Researcher: The target is MoaE, a molybdenum cofactor biosynthesis protein from Desulfurococcaceae, and the binder is a nanobody, numbered sequentially.

Target sequence: MKSFYYLQLPVVNVVVETRIATEAVDVNSIISKLTESSREGCGALVMFMGFVKGVVEGNEVRSLTYEAYESLAVKVMNDIANDLLKTFKVRDLIIIHRVGKLKPRDPTIYIFVTAPEREEAFKAAQLALERVKHEVPIFKLEERSDGSYWVVGDRRRIPSSRS

Starting nanobody: QVQLVESGGGLVQAGGSLRLSCAASGFIFSIAFMHWYRQAPGKEREWVAAIFSEGGATHYADSVKGRFTISRDNAKNTVYLQMNSLKPEDTAVYYCNVEIPGREPGYEQYWGQGTQVTVSA

Modelled complex:
């Protein structure tokens, strides 16, 4: 006699999360949760973590302060995430940007992507980072040994009188 | 001191176009996040469009997507709103707004005086 077994397995929910954070996140906890997607056919997780540089243009960095227009920043990050989910064969997508005054080595941004295939995970993570840097309304003040600078985009620095 | 001066408003027939300008001074224009808002009679002020400092990334309210285009000219310290295919429901006072980092943690917003746009049926 052939018997059919019905298994009621817990659904591993897709994680799409975008937010602004003041504290560092527990990266190991996030990775542990996201690898549960193995049951849904994922075999790749890509994580990007940006952190504060200690030296820029030969000068010591003392701090990097991020300030956000939070409601619009979160909306834009969410739009980015949804666009990437439509564009790439990826499953989970987390974008977390920190705000506040950060010191060298402190994490600034986290991006997590899961996918069945690694190539899609890498592509989505790379594009997520580029879009966040250019589209999300976050101010970035870099305090160095030689002065303070507003950082525009990736590289343009404009002297600031703000201390 | 921060100053924002809107211009270019007026009366236009439905289906027509207008271009609004916002001349800005008193802050570092290239780092600023610039917005347009509007307020129709008897309604709350609503966000219309934003243009960010780097790369000129733009965002729009759903009600104006595809019809309005925000742009900036950093050499002239000016933000524009090109409004095409205007509808009577676009009738409002349009305000330029800037977000810049303040002296305290957080951001500061500054507003222009507004320019009237009236779209007749």
């Amino acid at each position: 006699m052939k018997s059919f077994y019905y298994l009621q397995l817990p659904v591993v929910n897709v994680v799409v999360e975008t937010r602004i954070a003041t504290e560092a996140v527990d990266v190991n906890s996030i990775i542990s949760k996201l690898t549960e997607s193995s049951r849904e056919g994922c075999g790749a997780l890509v994580m990007f973590m940006g952190f504060v540089k200690g030296v820029v243009e030969g000068n010591e960095v003392r701090s990097l302060t991020y300030e956000a227009y939070e409601s619009l920043a979160v909306k834009v990050m969410n739009d980015i995430a949804n666009d990437l989910l439509k564009t790439f064969k990826v499953r989970d997508l987390i974008i977390i940007h920190r705000v506040g005054k950060l010191k060298p080595r402190d994490p600034t941004i986290y991006i997590f992507v899961t996918a069945p295939e690694r190539e899609e995970a890498f592509k989505a993570a790379q594009l997520a980072l580029e879009r966040v840097k250019h589209e999300v309304p976050i101010f970035k003040l870099e305090e160095r040994s030689d002065g303070s600078y507003w950082v525009v985009g990736d590289r343009r620095r404009i002297p600031s009188s703000r201390s | 001191q921060v100053q924002l001066v809107e211009s270019g408003g007026g009366l236009v027939q439905a289906g027509g176009s207008l271009r609004l300008s916002c001349a800005a001074s008193g802050f570092i224009f290239s780092i600023a996040f610039m917005h347009w808002y509007r307020q129709a009679p008897g309604k709350e002020r609503e966000w219309v469009a934003a243009i960010f400092s780097e790369g000129g990334a733009t965002h729009y309210a759903d009600s104006v997507k595809g019809r309005f285009t925000i742009s900036r000219d950093n050499a002239k310290n000016t933000v524009y709103l090109q409004m095409n295919s205007l509808k009577p429901e676009d009738t409002a006072v349009y305000y330029c707004n800037v977000e810049i980092p303040g002296r305290e943690p957080g951001y500061e917003q500054y507003w222009g005086q507004g320019t009237q746009v009236t779209v007749s049926a």

What is the site like?

Modeller: It includes helices bearing L72, H134 and E135, strands bearing F139, W150 and V152, and loops bearing Y69, P137 and R162. Every structure and binding outcome here is predicted, not measured.

Researcher: Take S53I+E54F in the nanobody's CDR2. The start has no reliable pose, so the old contacts are unknown. Is this a stronger or a weaker candidate for binding?

Modeller: Weaker, by prediction. Two polar side chains become hydrophobic, but the pose remains uncertain, so contacts cannot explain why.

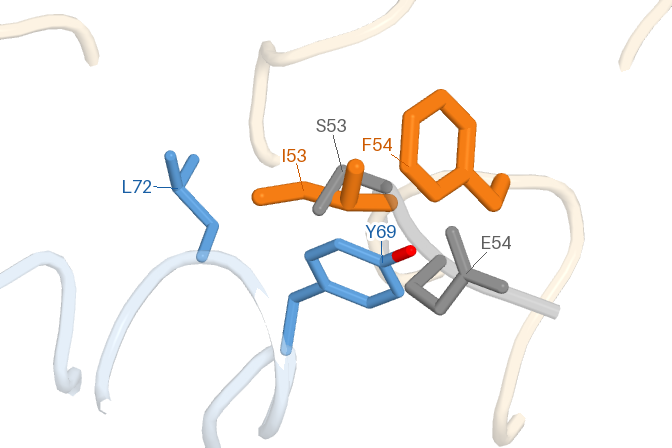
S53I+E54F with target Y69 and L72, old binder laid onto the new pose; old side chains are gray, new ones orange and target residues blue. Dashes in these pictures mark polar contacts in a single prediction; the text goes by what most predictions agree on, which may be fewer bonds.

Researcher: In which direction does F52G+A57G, also in the unplaced CDR2, push binding?

Modeller: Upward, in the prediction, making this the running best. G52 grazes target H134 and E135, and the G57 backbone hydrogen-bonds to E135. Removing side chains may let the loop approach the helix, though neither substitution is isolated.

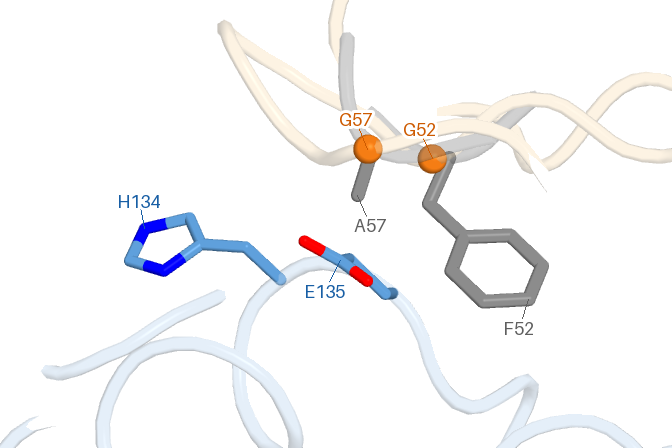
F52G+A57G with target H134 and E135, old binder laid onto the new pose.

Researcher: CDR3's Q109 just brushes target Y69. Is the binder worse after Q109E than the running best?

Modeller: No, predicted binding is about the same, so Q109 stays. Glutamate brushes Y69 too, and binder F33 gains contact with target H134. So marginal a position seems indifferent to the charge.

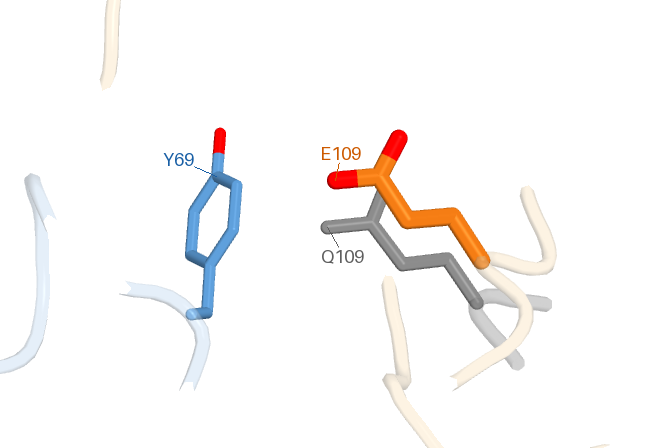
Q109E with target Y69.

Researcher: The backbone of CDR3's E104 hydrogen-bonds to target R162. Would E104G be stronger or weaker?

Modeller: Neither; it is modelled as equivalent and is left out. Glycine only skims target W150 and S161, and binder H35 loses target L72. The hydrogen bond appears dispensable.

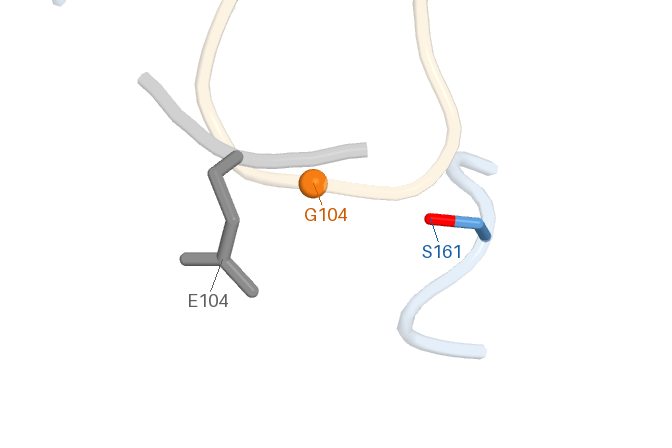
E104G with target S161, old binder laid onto the new pose.

Researcher: Neighbouring P105 lightly touches target E67 and R162. Which way does P105G move binding?

Modeller: Nowhere, as computed, so proline remains. Glycine makes faint contact with target W150 and R162. Proline's rigidity apparently adds little here.

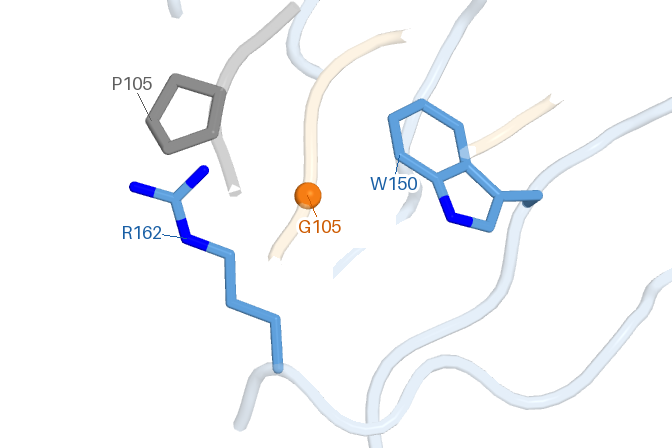
P105G with target W150 and R162, old binder laid onto the new pose.

Researcher: CDR1's F33 rests on target V136, P137 and F139, and CDR3's E99 on Y69 and F139. Does F33I+E99Q leave a worse binder?

Modeller: No, it is predicted to bind far better and becomes the running best. I33 lies against target E135, V136 and P137, while Q99 keeps both aromatic partners. Removing a charge beside those rings could ease burial, and isoleucine may fit better, but this candidate cannot separate the effects.

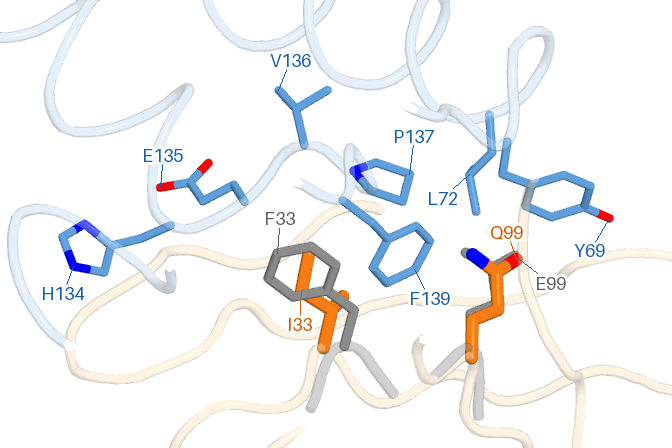
F33I+E99Q with target Y69, E135, V136, P137 and F139.

Researcher: In CDR3, P101 sits against target F139 and W150, and the G106 backbone hydrogen-bonds to E67. Is P101F+G106Y stronger or weaker?

Modeller: The prediction is level, so neither is kept. F101 adds target V152, and Y106 spreads over T65, E67, L141 and W150. Extra packing may be offset by losing the hydrogen bond or changing the loop's shape.

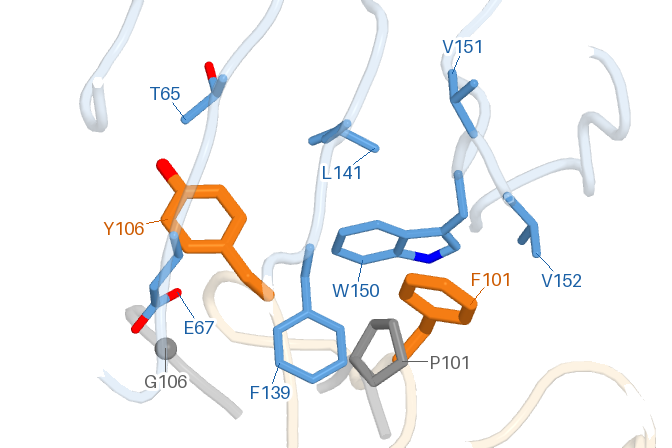
P101F+G106Y with target T65, E67, F139, L141, W150 and V152.

Researcher: Binder I33 contacts target E135, V136 and P137. Where does the reversal I33F alone send binding?

Modeller: Downward, the prediction says, so isoleucine stays. Phenylalanine keeps those partners and adds F139, so contacts don't explain the drop. In this background, with Q99, the smaller side chain seems to fit better.

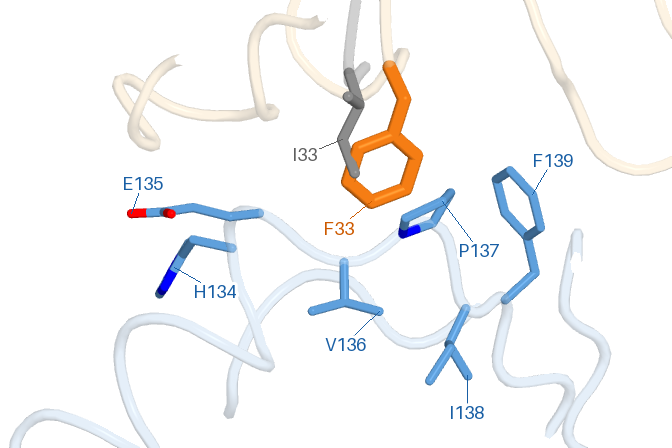
I33F with target E135, V136, P137 and F139.

Researcher: Binder Q99 leans on target Y69 and F139. Is binding worse after Q99L?

Modeller: No, it is predicted to improve, giving a new running best. Leucine meets the same rings. A hydrocarbon side chain probably suits them better than an amide, which must give up hydrogen bonds to water when buried.

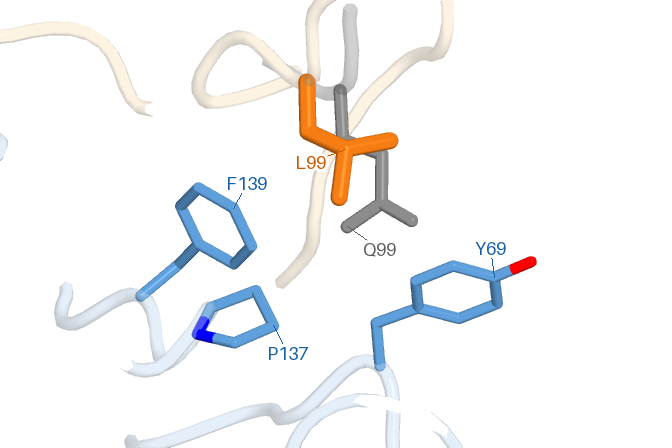
Q99L with target Y69, P137 and F139.

Researcher: CDR1's M34 has no consistent target contact. Would M34L be stronger or weaker?

Modeller: Weaker in the model, and it is dropped. Leucine also stays off the target, so contacts offer no explanation. This position usually faces the nanobody's core, where a branched side chain might disturb CDR1.

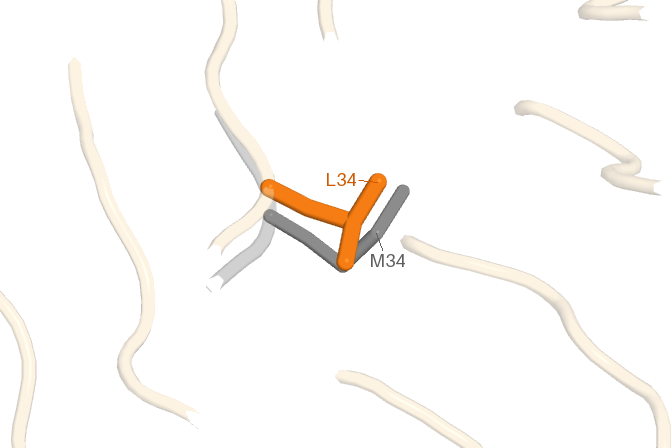
M34L, with no target residue close enough to draw.

Researcher: CDR2's G56 grazes target H134 and E135, and CDR3's P105 now rests on T65. In which direction does G56M+P105Y push binding?

Modeller: Predicted binding falls, so the running best stands. M56 lies against target R131, H134 and E135, while Y105 only skims E67, E143 and W150. Binder I33 gains contact with target P137, but S53 loses a hydrogen bond to H134. Added bulk may displace either loop; neither substitution can be blamed individually.

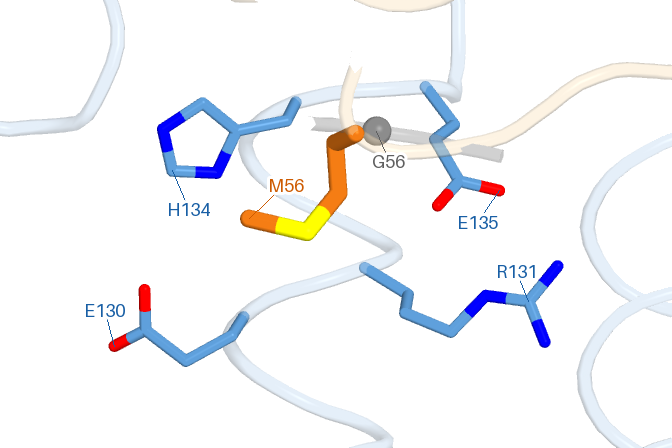
G56M with target R131, H134 and E135.

Researcher: Binder I33 now contacts target H134, E135 and V136. Binder S53 hydrogen-bonds to H134's side chain and backbone, including backbone to backbone. Is I33F+S53I a worse binder?

Modeller: No, it is expected to bind better and takes over as the running best. F33 covers target E135, V136, P137 and F139. I53 keeps the backbone-to-backbone bond and nestles against H134. Elsewhere, binder I31 meets target I158, H35 meets L72, and Q109 hydrogen-bonds to Y69.

Researcher: Yet both substitutions appear earlier in weaker candidates.

Modeller: In different backgrounds: I33F with Q99, and S53I with E54F before the CDR2 glycines. The pair may now settle the interface together, perhaps helped by L99, but neither earns the credit alone.

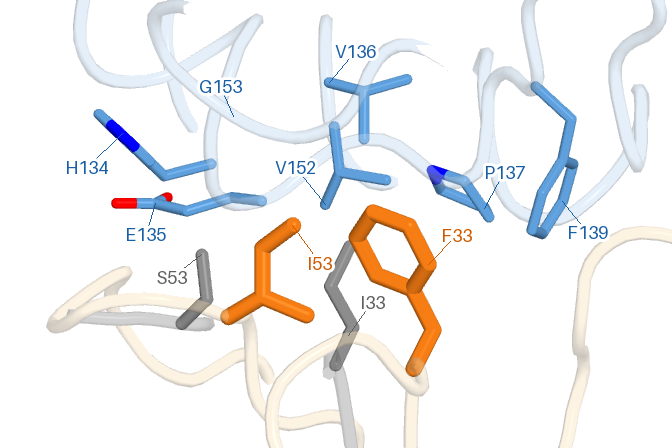
I33F+S53I with target H134, E135, V136, P137 and F139.

Researcher: Binder E54 touches and hydrogen-bonds to target H134, and E104 now forms a salt bridge with R162. Is E54F+E104G stronger or weaker?

Modeller: Neither, by prediction, and it is set aside. F54 lies on target H134, V152 and G153, G104 brushes W150 and R162, and binder Q109 stops packing against Y69. New hydrophobic contact may balance the lost polar bonds, or those bonds may be worth little.

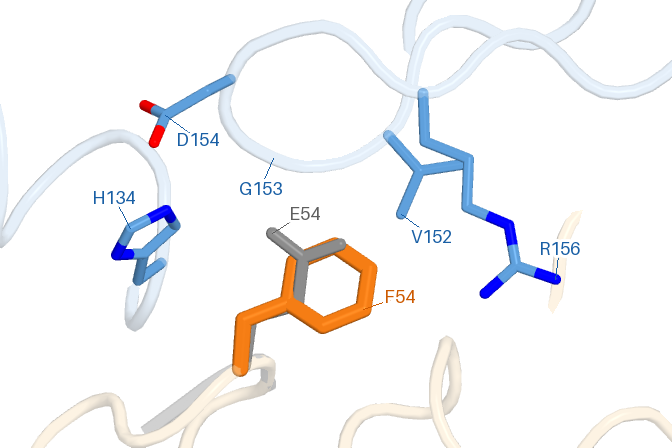
E54F with target H134, V152 and G153.

Researcher: Binder Q109 now both rests against and hydrogen-bonds to target Y69. Which way does Q109E move binding here?

Modeller: Computed binding stays put, and Q109 remains. Glutamate preserves both interactions, plausibly because it has a similar shape and can also accept a hydrogen bond from tyrosine.

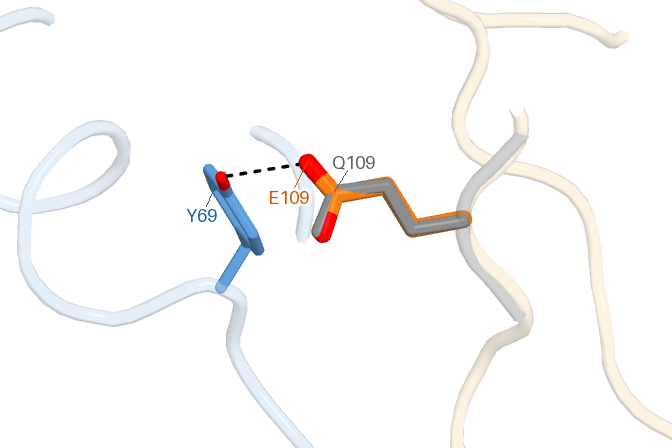
Q109E with target Y69.

Researcher: Binder I53 has its side-chain contact and backbone bond with target H134, and Q109 holds Y69. Is the binder worse after I53W+Q109V?

Modeller: Yes, far worse in the prediction, so it is discarded. W53 lies on target V152 and G153 instead of H134, and V109 has no lasting contact. Binder H59 gains packing against target E135 but loses its hydrogen bond to D79, and I28 loses I158. Tryptophan may be too large to preserve the backbone pairing, and valine cannot hydrogen-bond through its side chain; their shares of the loss are unknown.

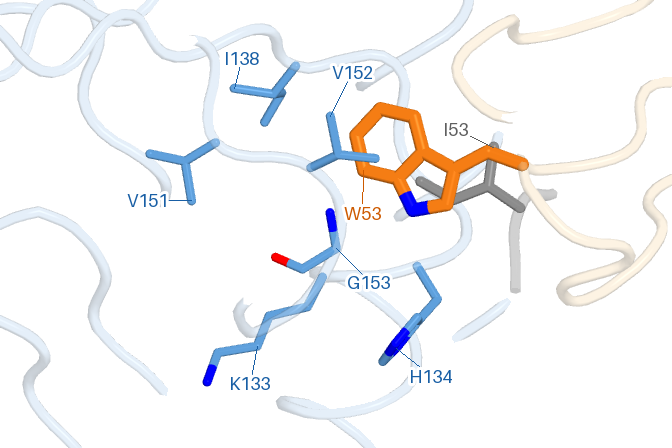
I53W with target H134, V152 and G153.

Researcher: With binder E54 still bonded to target H134 and E104 to R162, would E54Y+E104G be stronger or weaker?

Modeller: It is predicted to be equivalent and is not adopted. Y54 contacts target H134 and V152, while G104 skims L141, W150 and R162. The backbones of binder G102 and R103 gain hydrogen bonds to target W150 and S160, respectively. Binder I28 and I31 lose I158, and Q109 loses its packing against Y69. Gains and losses may cancel.

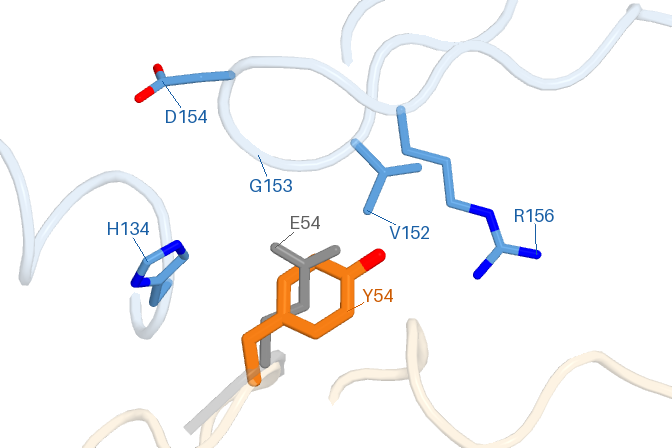
E54Y with target H134, V152 and G153.

Researcher: Which design is best overall?

Modeller: The one carrying F52G+S53I+A57G+Q99L, with position 33 back at its original phenylalanine. It is predicted to bind far better than the start, with a confident interface.

Final nanobody: QVQLVESGGGLVQAGGSLRLSCAASGFIFSIAFMHWYRQAPGKEREWVAAIGIEGGGTHYADSVKGRFTISRDNAKNTVYLQMNSLKPEDTAVYYCNVLIPGREPGYEQYWGQGTQVTVSA

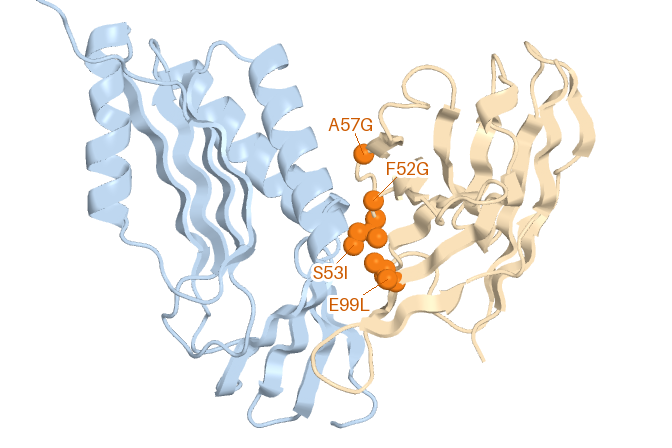
The final complex, target pale blue and binder pale orange, with side chains that differ from the start as orange spheres.

Researcher: What does this target want from a binder?

Modeller: The predictions favor hydrophobic cover over target Y69, P137 and F139. Binder position 99 does best with leucine, the clearest single-substitution gain, supported by F33, P101 and Y107. Position 33 depends on context: isoleucine is preferred with Q99 and S53, while phenylalanine works with L99 and I53.

They also favor a CDR2 close to target H134 and E135, with glycines at 52 and 57, backbone hydrogen bonds from 53 and 57, and a medium hydrophobic side chain at 53. Around these, binder I28 and I31 cover target I158, H35 and W47 meet L72, and H59 hydrogen-bonds to D79 and E135, though none of these is varied.

Position 109 accepts glutamine or glutamate beside target Y69. Position 104 tolerates glycine, and 54 tolerates an aromatic ring alongside that glycine, without predicted gain. The predictions argue against M34L and the pairs G56M+P105Y and, above all, I53W+Q109V. Bulk that adds contacts is best avoided where it costs the hydrogen bonds to H134.